Side-chain swaps in a nanobody against a DUF5615 protein

Target, a DUF5615 domain-containing protein from the Microgenomates group: MSKKLKFIADESLEYSIVLWLRKLNYDVIAIAEDFPSLEDERVLEKATQETRIIITNDKDFGDLIFLKQLPHKGVVLLRFRTEVVKTKIKFLKSFLKNYSNKIINKFTVIDESKIRIRKSEDS

Starting nanobody, numbered sequentially rather than by an antibody scheme: EVQLQASGGGLVQAGGSLRLSCAASRSIRRIMSTGWYRQAPGKQRELVASIDSEGITFYPDSVKGRFAISRDNAENTVYLQMNSLKPEDTAVYYCNTEEFPKRDFWGQGTQVTVSS

Folding the sequences together gives this model.
């Protein structure tokens, strides 16, 4: 298999999840580390330029993708009801094992009950 | 303004089958997922089946292998085939369509009663 996925984590994502992804050898830029307070639209631009999948708890990225129709290289939106990071990691571990090859250029939403993946809209 | 109409419920003996239908009042363009939930008296509403725009389905272990969700886009209808029904499946079944980004549409529900 070629390269592991590249991510960008916005400030909404728990830092322990960033660390966990890096432990698995994913290339993760964390906005909180290098670009604090960067606005969501700018985060999306950076992710697109660097071919990174955004991983976020912030539903506003959905508005950017589908209401404003901004380009992206993939978005993974977490909508867990739990605040327990260990539980989020449990679901993310299974998710990455089974779907990592299906999320590039897709908008993906994950919660405790299901995963839903949607293709980007054509222009 | 989208209305979902769930139908096909009823009384059935254990081991029997039912097919639920969920028809949308018009085409829904930006579907993230469509699915079925159920709620028995005194219990929380739970997912029993979903299908996303990529065709990926999810089932909890309690129904896996017995229930099958399918979609007919020409009819704006989603179906739930329920086989090998058990008294524990007795509940009101609700269909749901999740429209991007975060708009949910819910049907009124249809009663399924499985007698022993």
């Amino acid at each position: 298999m070629s390269k592991k996925l590249k991510f960008i984590a916005d400030e909404s994502l728990e830092y322990s999840i960033v660390l966990w992804l890096r432990k698995l050898n994913y290339d993760v830029i964390a906005i909180a580390e290098d670009f604090p307070s960067l606005e969501d639209e700018r985060v999306l631009e950076k992710a697109t330029q660097e071919t990174r999948i955004i991983i976020t708890n912030d539903k506003d990225f959905g508005d950017l993708i589908f209401l404003k129709q901004l380009p992206h290289k993939g978005v993974v939106l977490l909508r867990f009801r739990t605040e327990v990071v260990k539980t989020k990691i449990k679901f993310l571990k299974s998710f990455l094992k089974n779907y990592s090859n299906k999320i590039i250029n897709k908008f993906t939403v994950i919660d405790e009950s299901k995963i839903r993946i949607r293709k980007s809209e054509d222009s | 303004e989208v209305q979902l109409q769930a139908s096909g419920g009823g009384l059935v003996q254990a081991g029997g089958s039912l097919r639920l239908s969920c028809a949308a009042s018009r085409s829904i363009r930006r579907i993230m997922s469509t699915g079925w939930y159920r709620q028995a008296p005194g219990k929380q509403r739970e997912l029993v089946a979903s299908i996303d725009s990529e065709g990926i389905t999810f089932y909890p272990d309690s129904v896996k292998g017995r229930f099958a969700i399918s979609r007919d886009n020409a009819e704006n209808t989603v179906y739930l085939q329920m086989n090998s029904l058990k008294p524990e499946d007795t509940a009101v079944y609700y269909c749901n369509t999740e429209e991007f980004p975060k708009r949910d549409f819910w049907g009124q529900g249809t009663q399924v009663t499985v007698s022993s």

All structures here, and all verdicts on whether a swap helps or harms binding, are computed rather than measured.

1. The I31T/M32S mutant should bind less tightly than the starting nanobody, our first template. In the template's CDR1, I31 makes a backbone hydrogen bond to target R118, and M32 lies against target F107, V109, R116 and R118. The mutant cannot be placed reliably on the target. Serine is probably too short and polar to cover that patch, though either swap could be responsible.

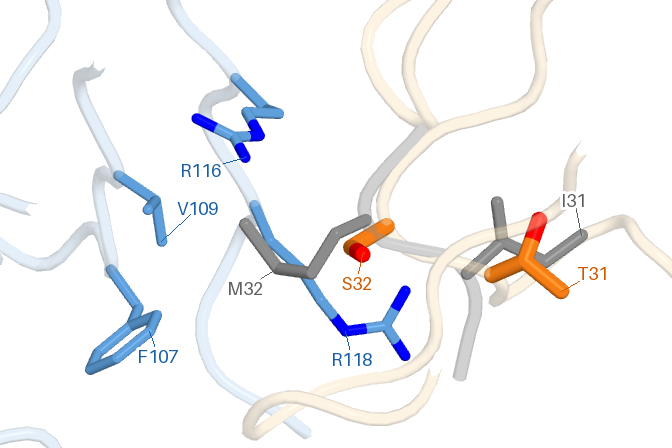
I31T/M32S laid onto the template's pose near target F107, V109, R116 and R118, with old side chains gray, new ones orange and target residues blue. Only one of the repeated predictions is pictured each time, with dashes for its possible hydrogen bonds; a bond that most other predictions lack is treated as absent in the text.

2. My guess from the modelling is that D52T/I56N weakens binding. In CDR2, D52 rests on target R116 and hydrogen-bonds to the backbone of target I117, while I56 touches Y99 on a target helix. No dependable pose emerges after the swaps. Losing a negative charge beside an arginine could matter, as could losing a hydrophobic partner for the tyrosine.

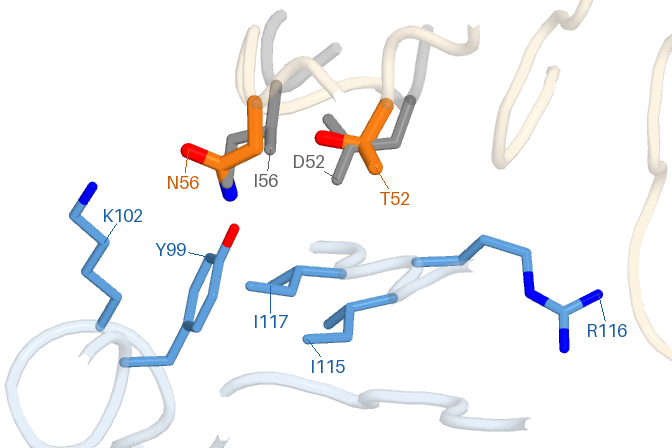
D52T/I56N with target Y99, I115, R116 and I117.

3. Binding after S33D is predicted to be weaker. S33 in CDR1 hydrogen-bonds to target K114 and sits against target R116. An aspartate looks like a natural partner for two basic residues, yet the model finds no convincing complex. Complementary charge may be of little use where a carboxylate lacks room or the right geometry.

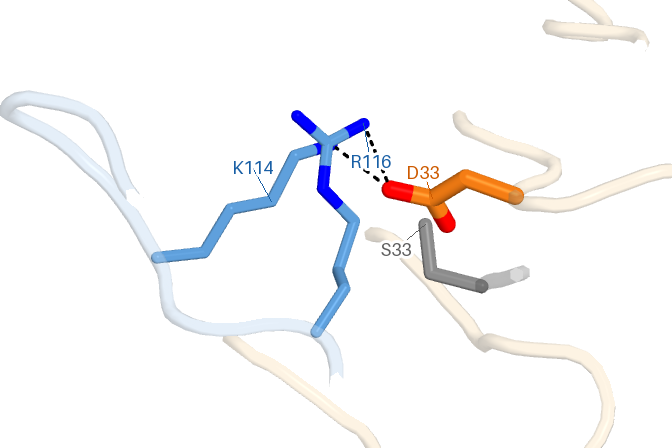
S33D with target K114 and R116.

4. S33Y: predicted binding deteriorates versus the template. Tyrosine keeps a hydroxyl, but carries it on a large ring, far from where serine meets target K114 and R116. Again the binding pose is uncertain. Since an acid and an aromatic both do worse, the position probably favors a small side chain.

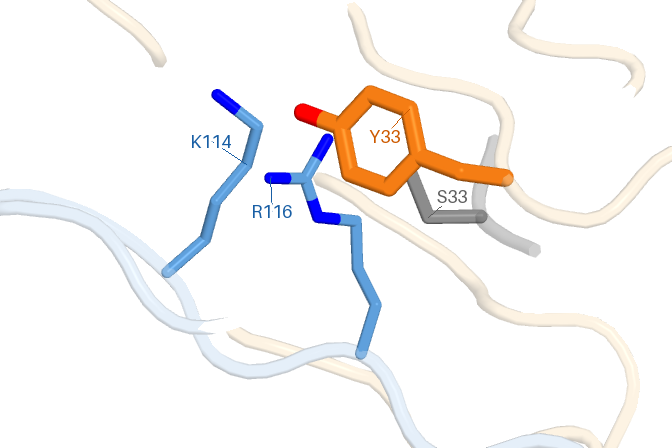
S33Y beside target K114 and R116.

5. The R29K mutant should bind about as well as the template, which stays unchanged. R29 in CDR1 makes a backbone hydrogen bond to target R118, whereas K29 has no consistent contact. The swap preserves charge, and that particular hydrogen bond seems to contribute little.

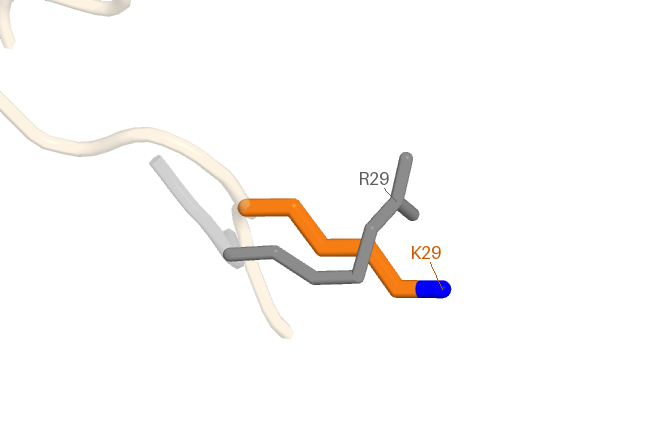
R29K, with no target residue near enough to be drawn.

6. I expect K102E to strengthen binding, and this mutant becomes the template. The CDR3 lysine has no stable contact, but glutamate forms salt bridges with target K59 and R79. Replacing a positive charge beside this basic patch is a likely reason for the gain.

Contacts also shift elsewhere. Binder E54 gains a salt bridge to target K106, binder R30 takes over from I31 in bonding to target R118, and binder S33 loses its hydrogen bond to target K114.

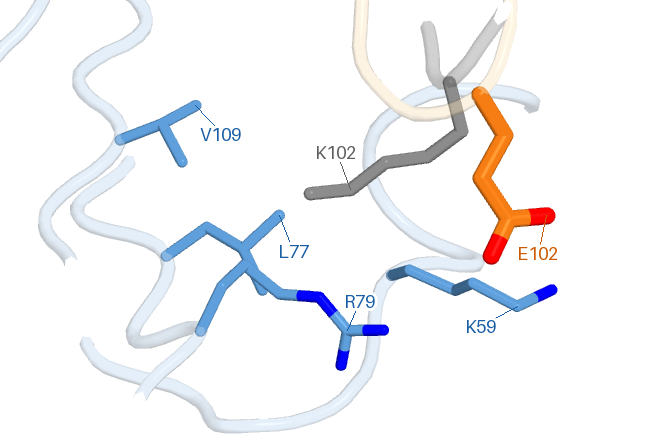
K102E with target K59, L77, R79 and V109.

7. Binding after S53N/F100Y/E102S is computed to be about the same, so we keep the template. Binder position 53 trades a hydrogen bond to target I117 for contact with R118. Binder F100 lies on the target's helical F66 and L67, while Y100 meets G62, F66 and F107 and hydrogen-bonds to the backbone of K59 and G62. Binder S102 gives up the salt bridges and only grazes target R79. Gains and losses may cancel.

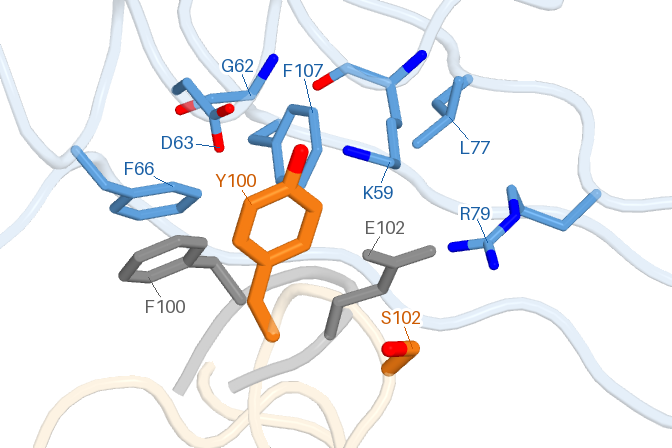
F100Y/E102S with target K59, G62, F66, R79 and F107.

8. R30G/F58N: predicted binding improves over the template, and both swaps are carried forward. R30 in CDR1 holds a positive charge close to target K119. Glycine removes it and keeps the backbone hydrogen bond to target R118, which needs no side chain.

In CDR2, F58 leans on target S113 and K114, whereas N58 stays against K114 and adds a hydrogen bond to the backbone of target I115. Less repulsion and better polar pairing with the strand are both plausible causes, and this mutant cannot separate them.

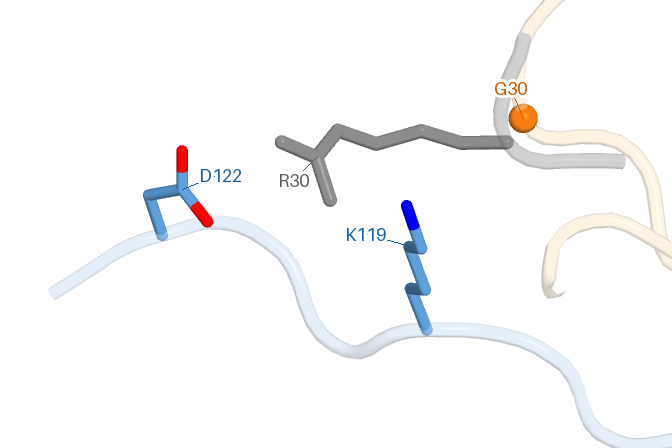
R30G with target K119 and D122.

9. The I56L/E99R/F100L mutant should bind more tightly, and it becomes the template. Binder L56 keeps isoleucine's contacts with target Y99 and I117 and also reaches I115. In CDR3, R99 retains the backbone hydrogen bond to target R118, L100 retains the contacts with target F66 and L67, and E98 gains a salt bridge to target K114. A better hydrophobic fit at 56 is a reasonable explanation, but no single swap can take the credit.

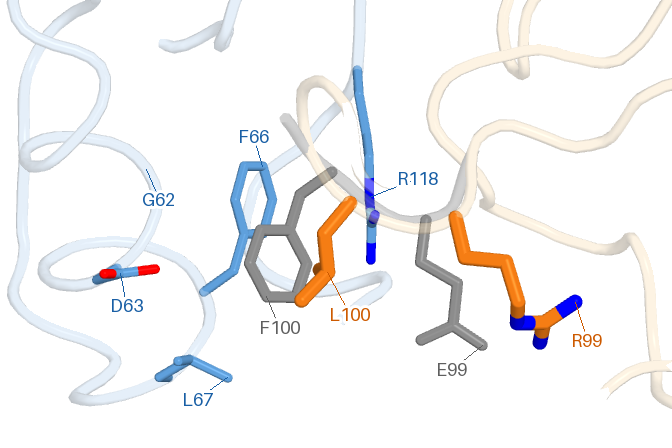
E99R/F100L with target G62, F66, L67 and R118.

10. My prediction is that M32L/E54I/E102L leaves binding roughly unchanged, so the template stands. Binder L32 loses methionine's contacts with target F66 and F107. Binder I54 still touches target I117 and K119 but cannot form the salt bridge to K106. Binder L102 exchanges a salt bridge to target R79 for packing against L77 and R79. A neutral total like this can conceal opposing effects.

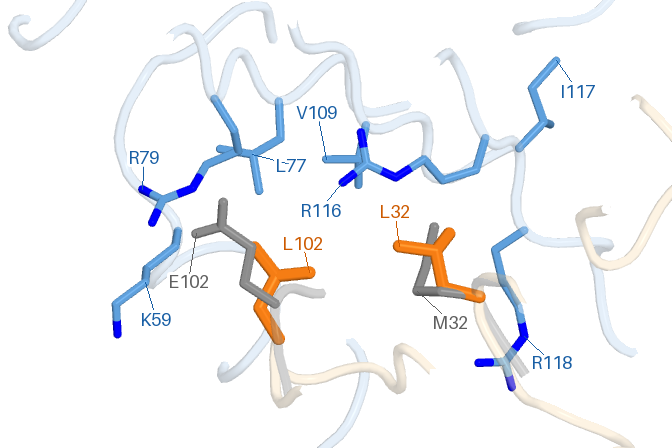
M32L/E102L with target L77, R79, V109, R116 and R118.

11. Binding after M32L alone is predicted to be weaker. Leucine keeps contact with target V109 and R116 but no longer reaches F66, F107 or R118. Both side chains are hydrophobic, so shape is the likely difference: methionine is longer, unbranched and flexible enough to follow this surface.

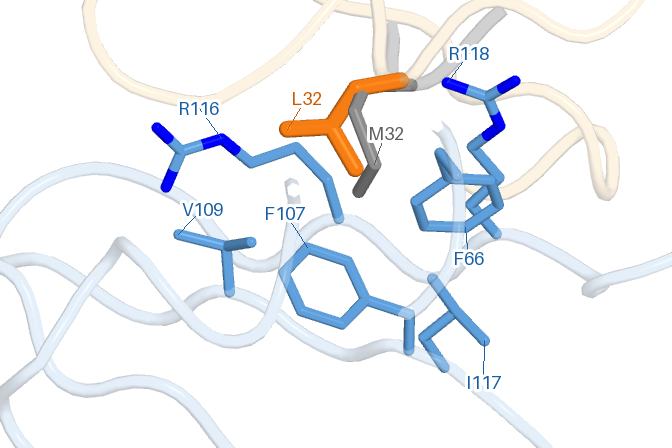
M32L with target F66, F107, V109, R116 and R118.

12. M32L/E102L: modelled binding holds about steady versus the template, which we retain. Binder L32 again touches only target V109 and R116, and binder L102 lies against target L77 and R79 without the salt bridge.

Comparison with mutant 11 suggests that E102L offsets the cost of M32L, so position 102 need not be acidic. Comparison with mutant 10 suggests that E54I makes little difference in this background.

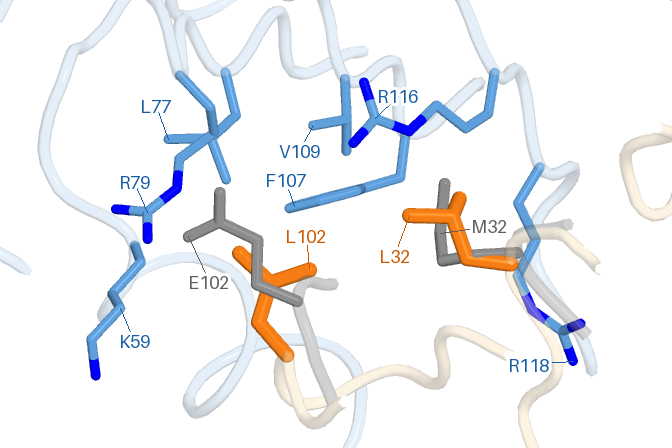
M32L/E102L with target L77, R79, F107, V109 and R116.

13. The S53R mutant should bind far less tightly than the template. S53 in CDR2 hydrogen-bonds to the backbone of target I117, and with arginine there the model settles on no trustworthy arrangement. Asparagine is tolerated alongside other swaps in mutant 7, so the trouble is probably arginine's length, or its charge near target R118 and K119.

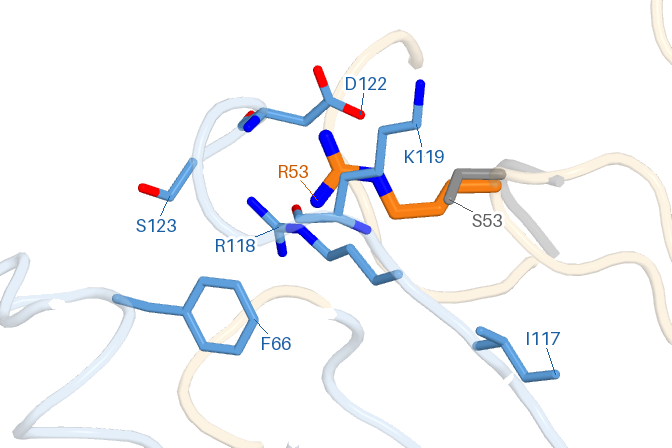
S53R laid onto the template's pose, with target I117, R118, K119 and D122.

14. My expectation is that S33H weakens binding greatly. In this template S33 simply rests against target R116, and the histidine mutant has no reliable pose. Aspartate, tyrosine and histidine differ in chemistry, but all are larger than serine, which supports the idea that space here is tight.

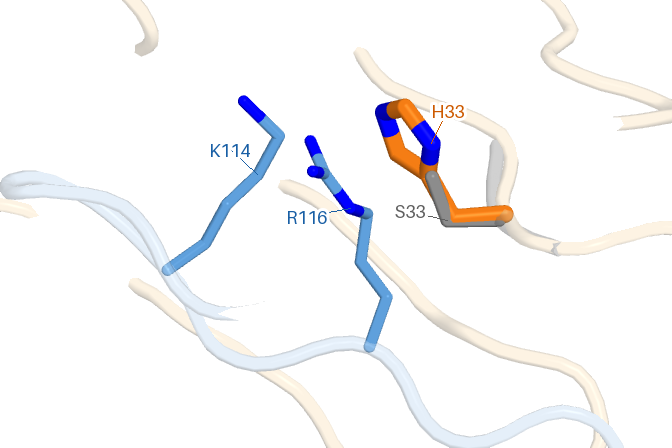
S33H with target K114 and R116.

15. Binding after I31T/E54D/L100F is computed to be weaker. Binder T31 loses a glancing contact with target R118. The shorter D54 keeps the salt bridge to target K106 but no longer reaches I117 or K119. Binder F100 leaves target L67, spreads over K59, G62, F66, L77 and F107, and replaces binder R99 in bonding to target R118.

The ring's broader contact does not deliver a better design. Lost packing at 54 may contribute, but the contacts do not identify the cause.

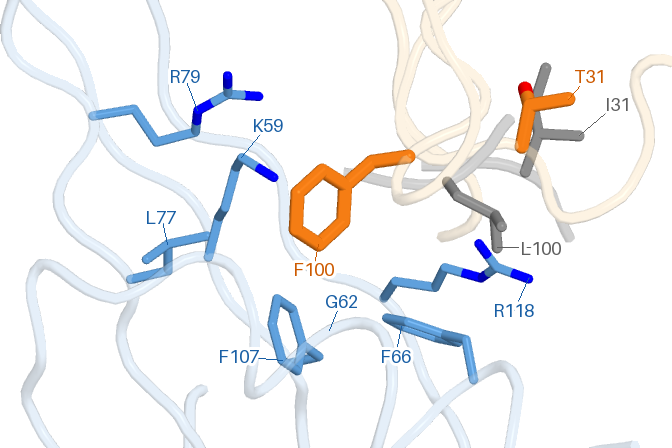
I31T/L100F with target K59, G62, F66, L77, F107 and R118.

16. D52E/E98D: predicted binding deteriorates sharply versus the template. Binder D52 fits against target R116 and I117 and hydrogen-bonds to the I117 backbone, while binder E98 forms salt bridges with target K114 and R116. The mutant cannot be positioned with confidence. Both charges are conserved and each side chain changes by just one methylene, so reach probably matters at one or both sites.

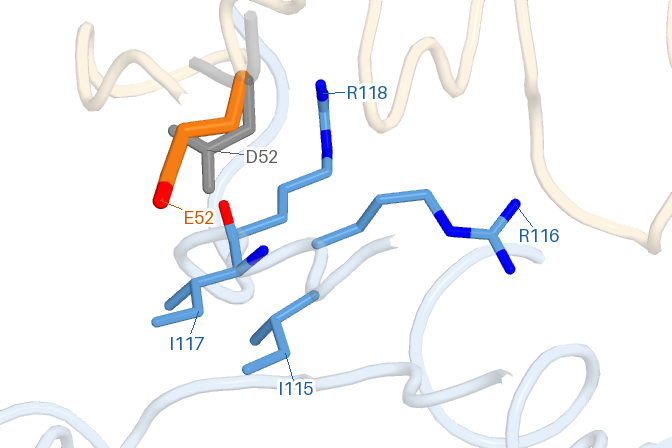
D52E with target I115, R116, I117 and R118.

17. The L56A mutant should bind much less tightly than the template. Leucine covers target Y99, I115 and I117, whereas alanine makes no lasting contact. Among the shifts elsewhere, binder R99 comes close to the like-charged target R118. This single swap suggests that filling the hydrophobic patch between helix and strand is a major part of the interface.

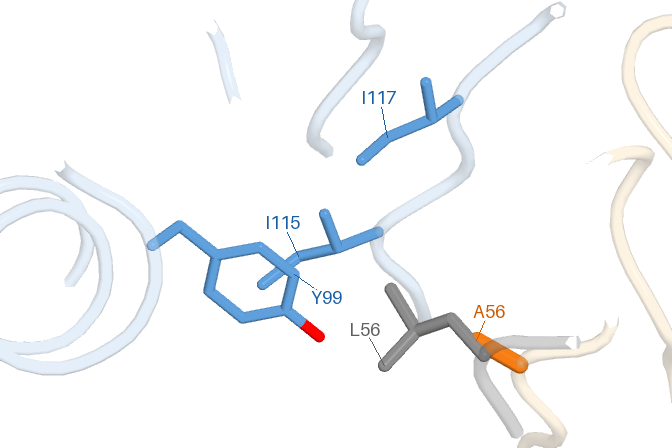
L56A with target Y99, I115 and I117.

The best design overall is mutant 9, which carries R30G/I56L/F58N/E99R/F100L/K102E relative to the start. It is predicted to bind far better than the starting nanobody, with moderate confidence in the modelled interface.

Its sequence: EVQLQASGGGLVQAGGSLRLSCAASRSIRGIMSTGWYRQAPGKQRELVASIDSEGLTNYPDSVKGRFAISRDNAENTVYLQMNSLKPEDTAVYYCNTERLPERDFWGQGTQVTVSS

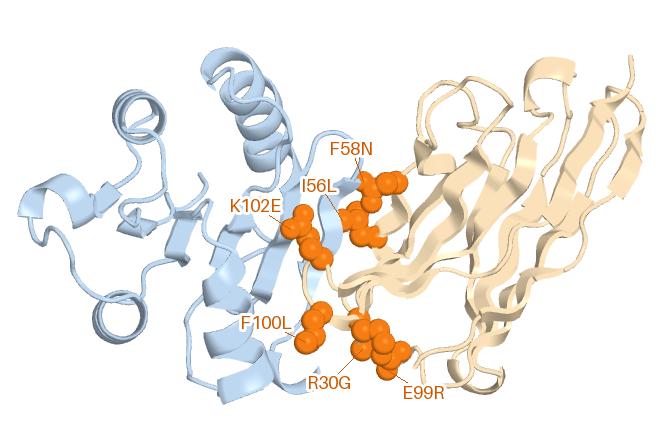
The whole final complex, with the target pale blue, the binder pale orange and side chains that differ from the start as orange spheres.

What does this target want from a binder? The predictions favor a close fit along its strand from K114 to R118. Two hydrophobic binder residues appear to anchor that fit: a flexible methionine at 32, reaching target F66, F107 and V109, and a leucine at 56, covering target Y99, I115 and I117. A further hydrophobic side chain at binder 100 meets target F66 and L67.

Around these, the predictions favor polar groups of suitable length. Binder D52, S53 and N58 hydrogen-bond to the strand's backbone, binder E98 pairs with target K114 and R116, and a small serine fits at binder 33. Binder 102 can use glutamate to pair with target R79 or, at least alongside M32L, leucine to lie against L77 and R79.

The predictions argue against positive side chains at binder 53 and 102, and perhaps 30, all near basic target residues, although arginine is accommodated at 99. They also disfavor enlarging 33, trimming 56 to alanine, replacing methionine with leucine at 32, and exchanging the acid lengths at 52 and 98 together.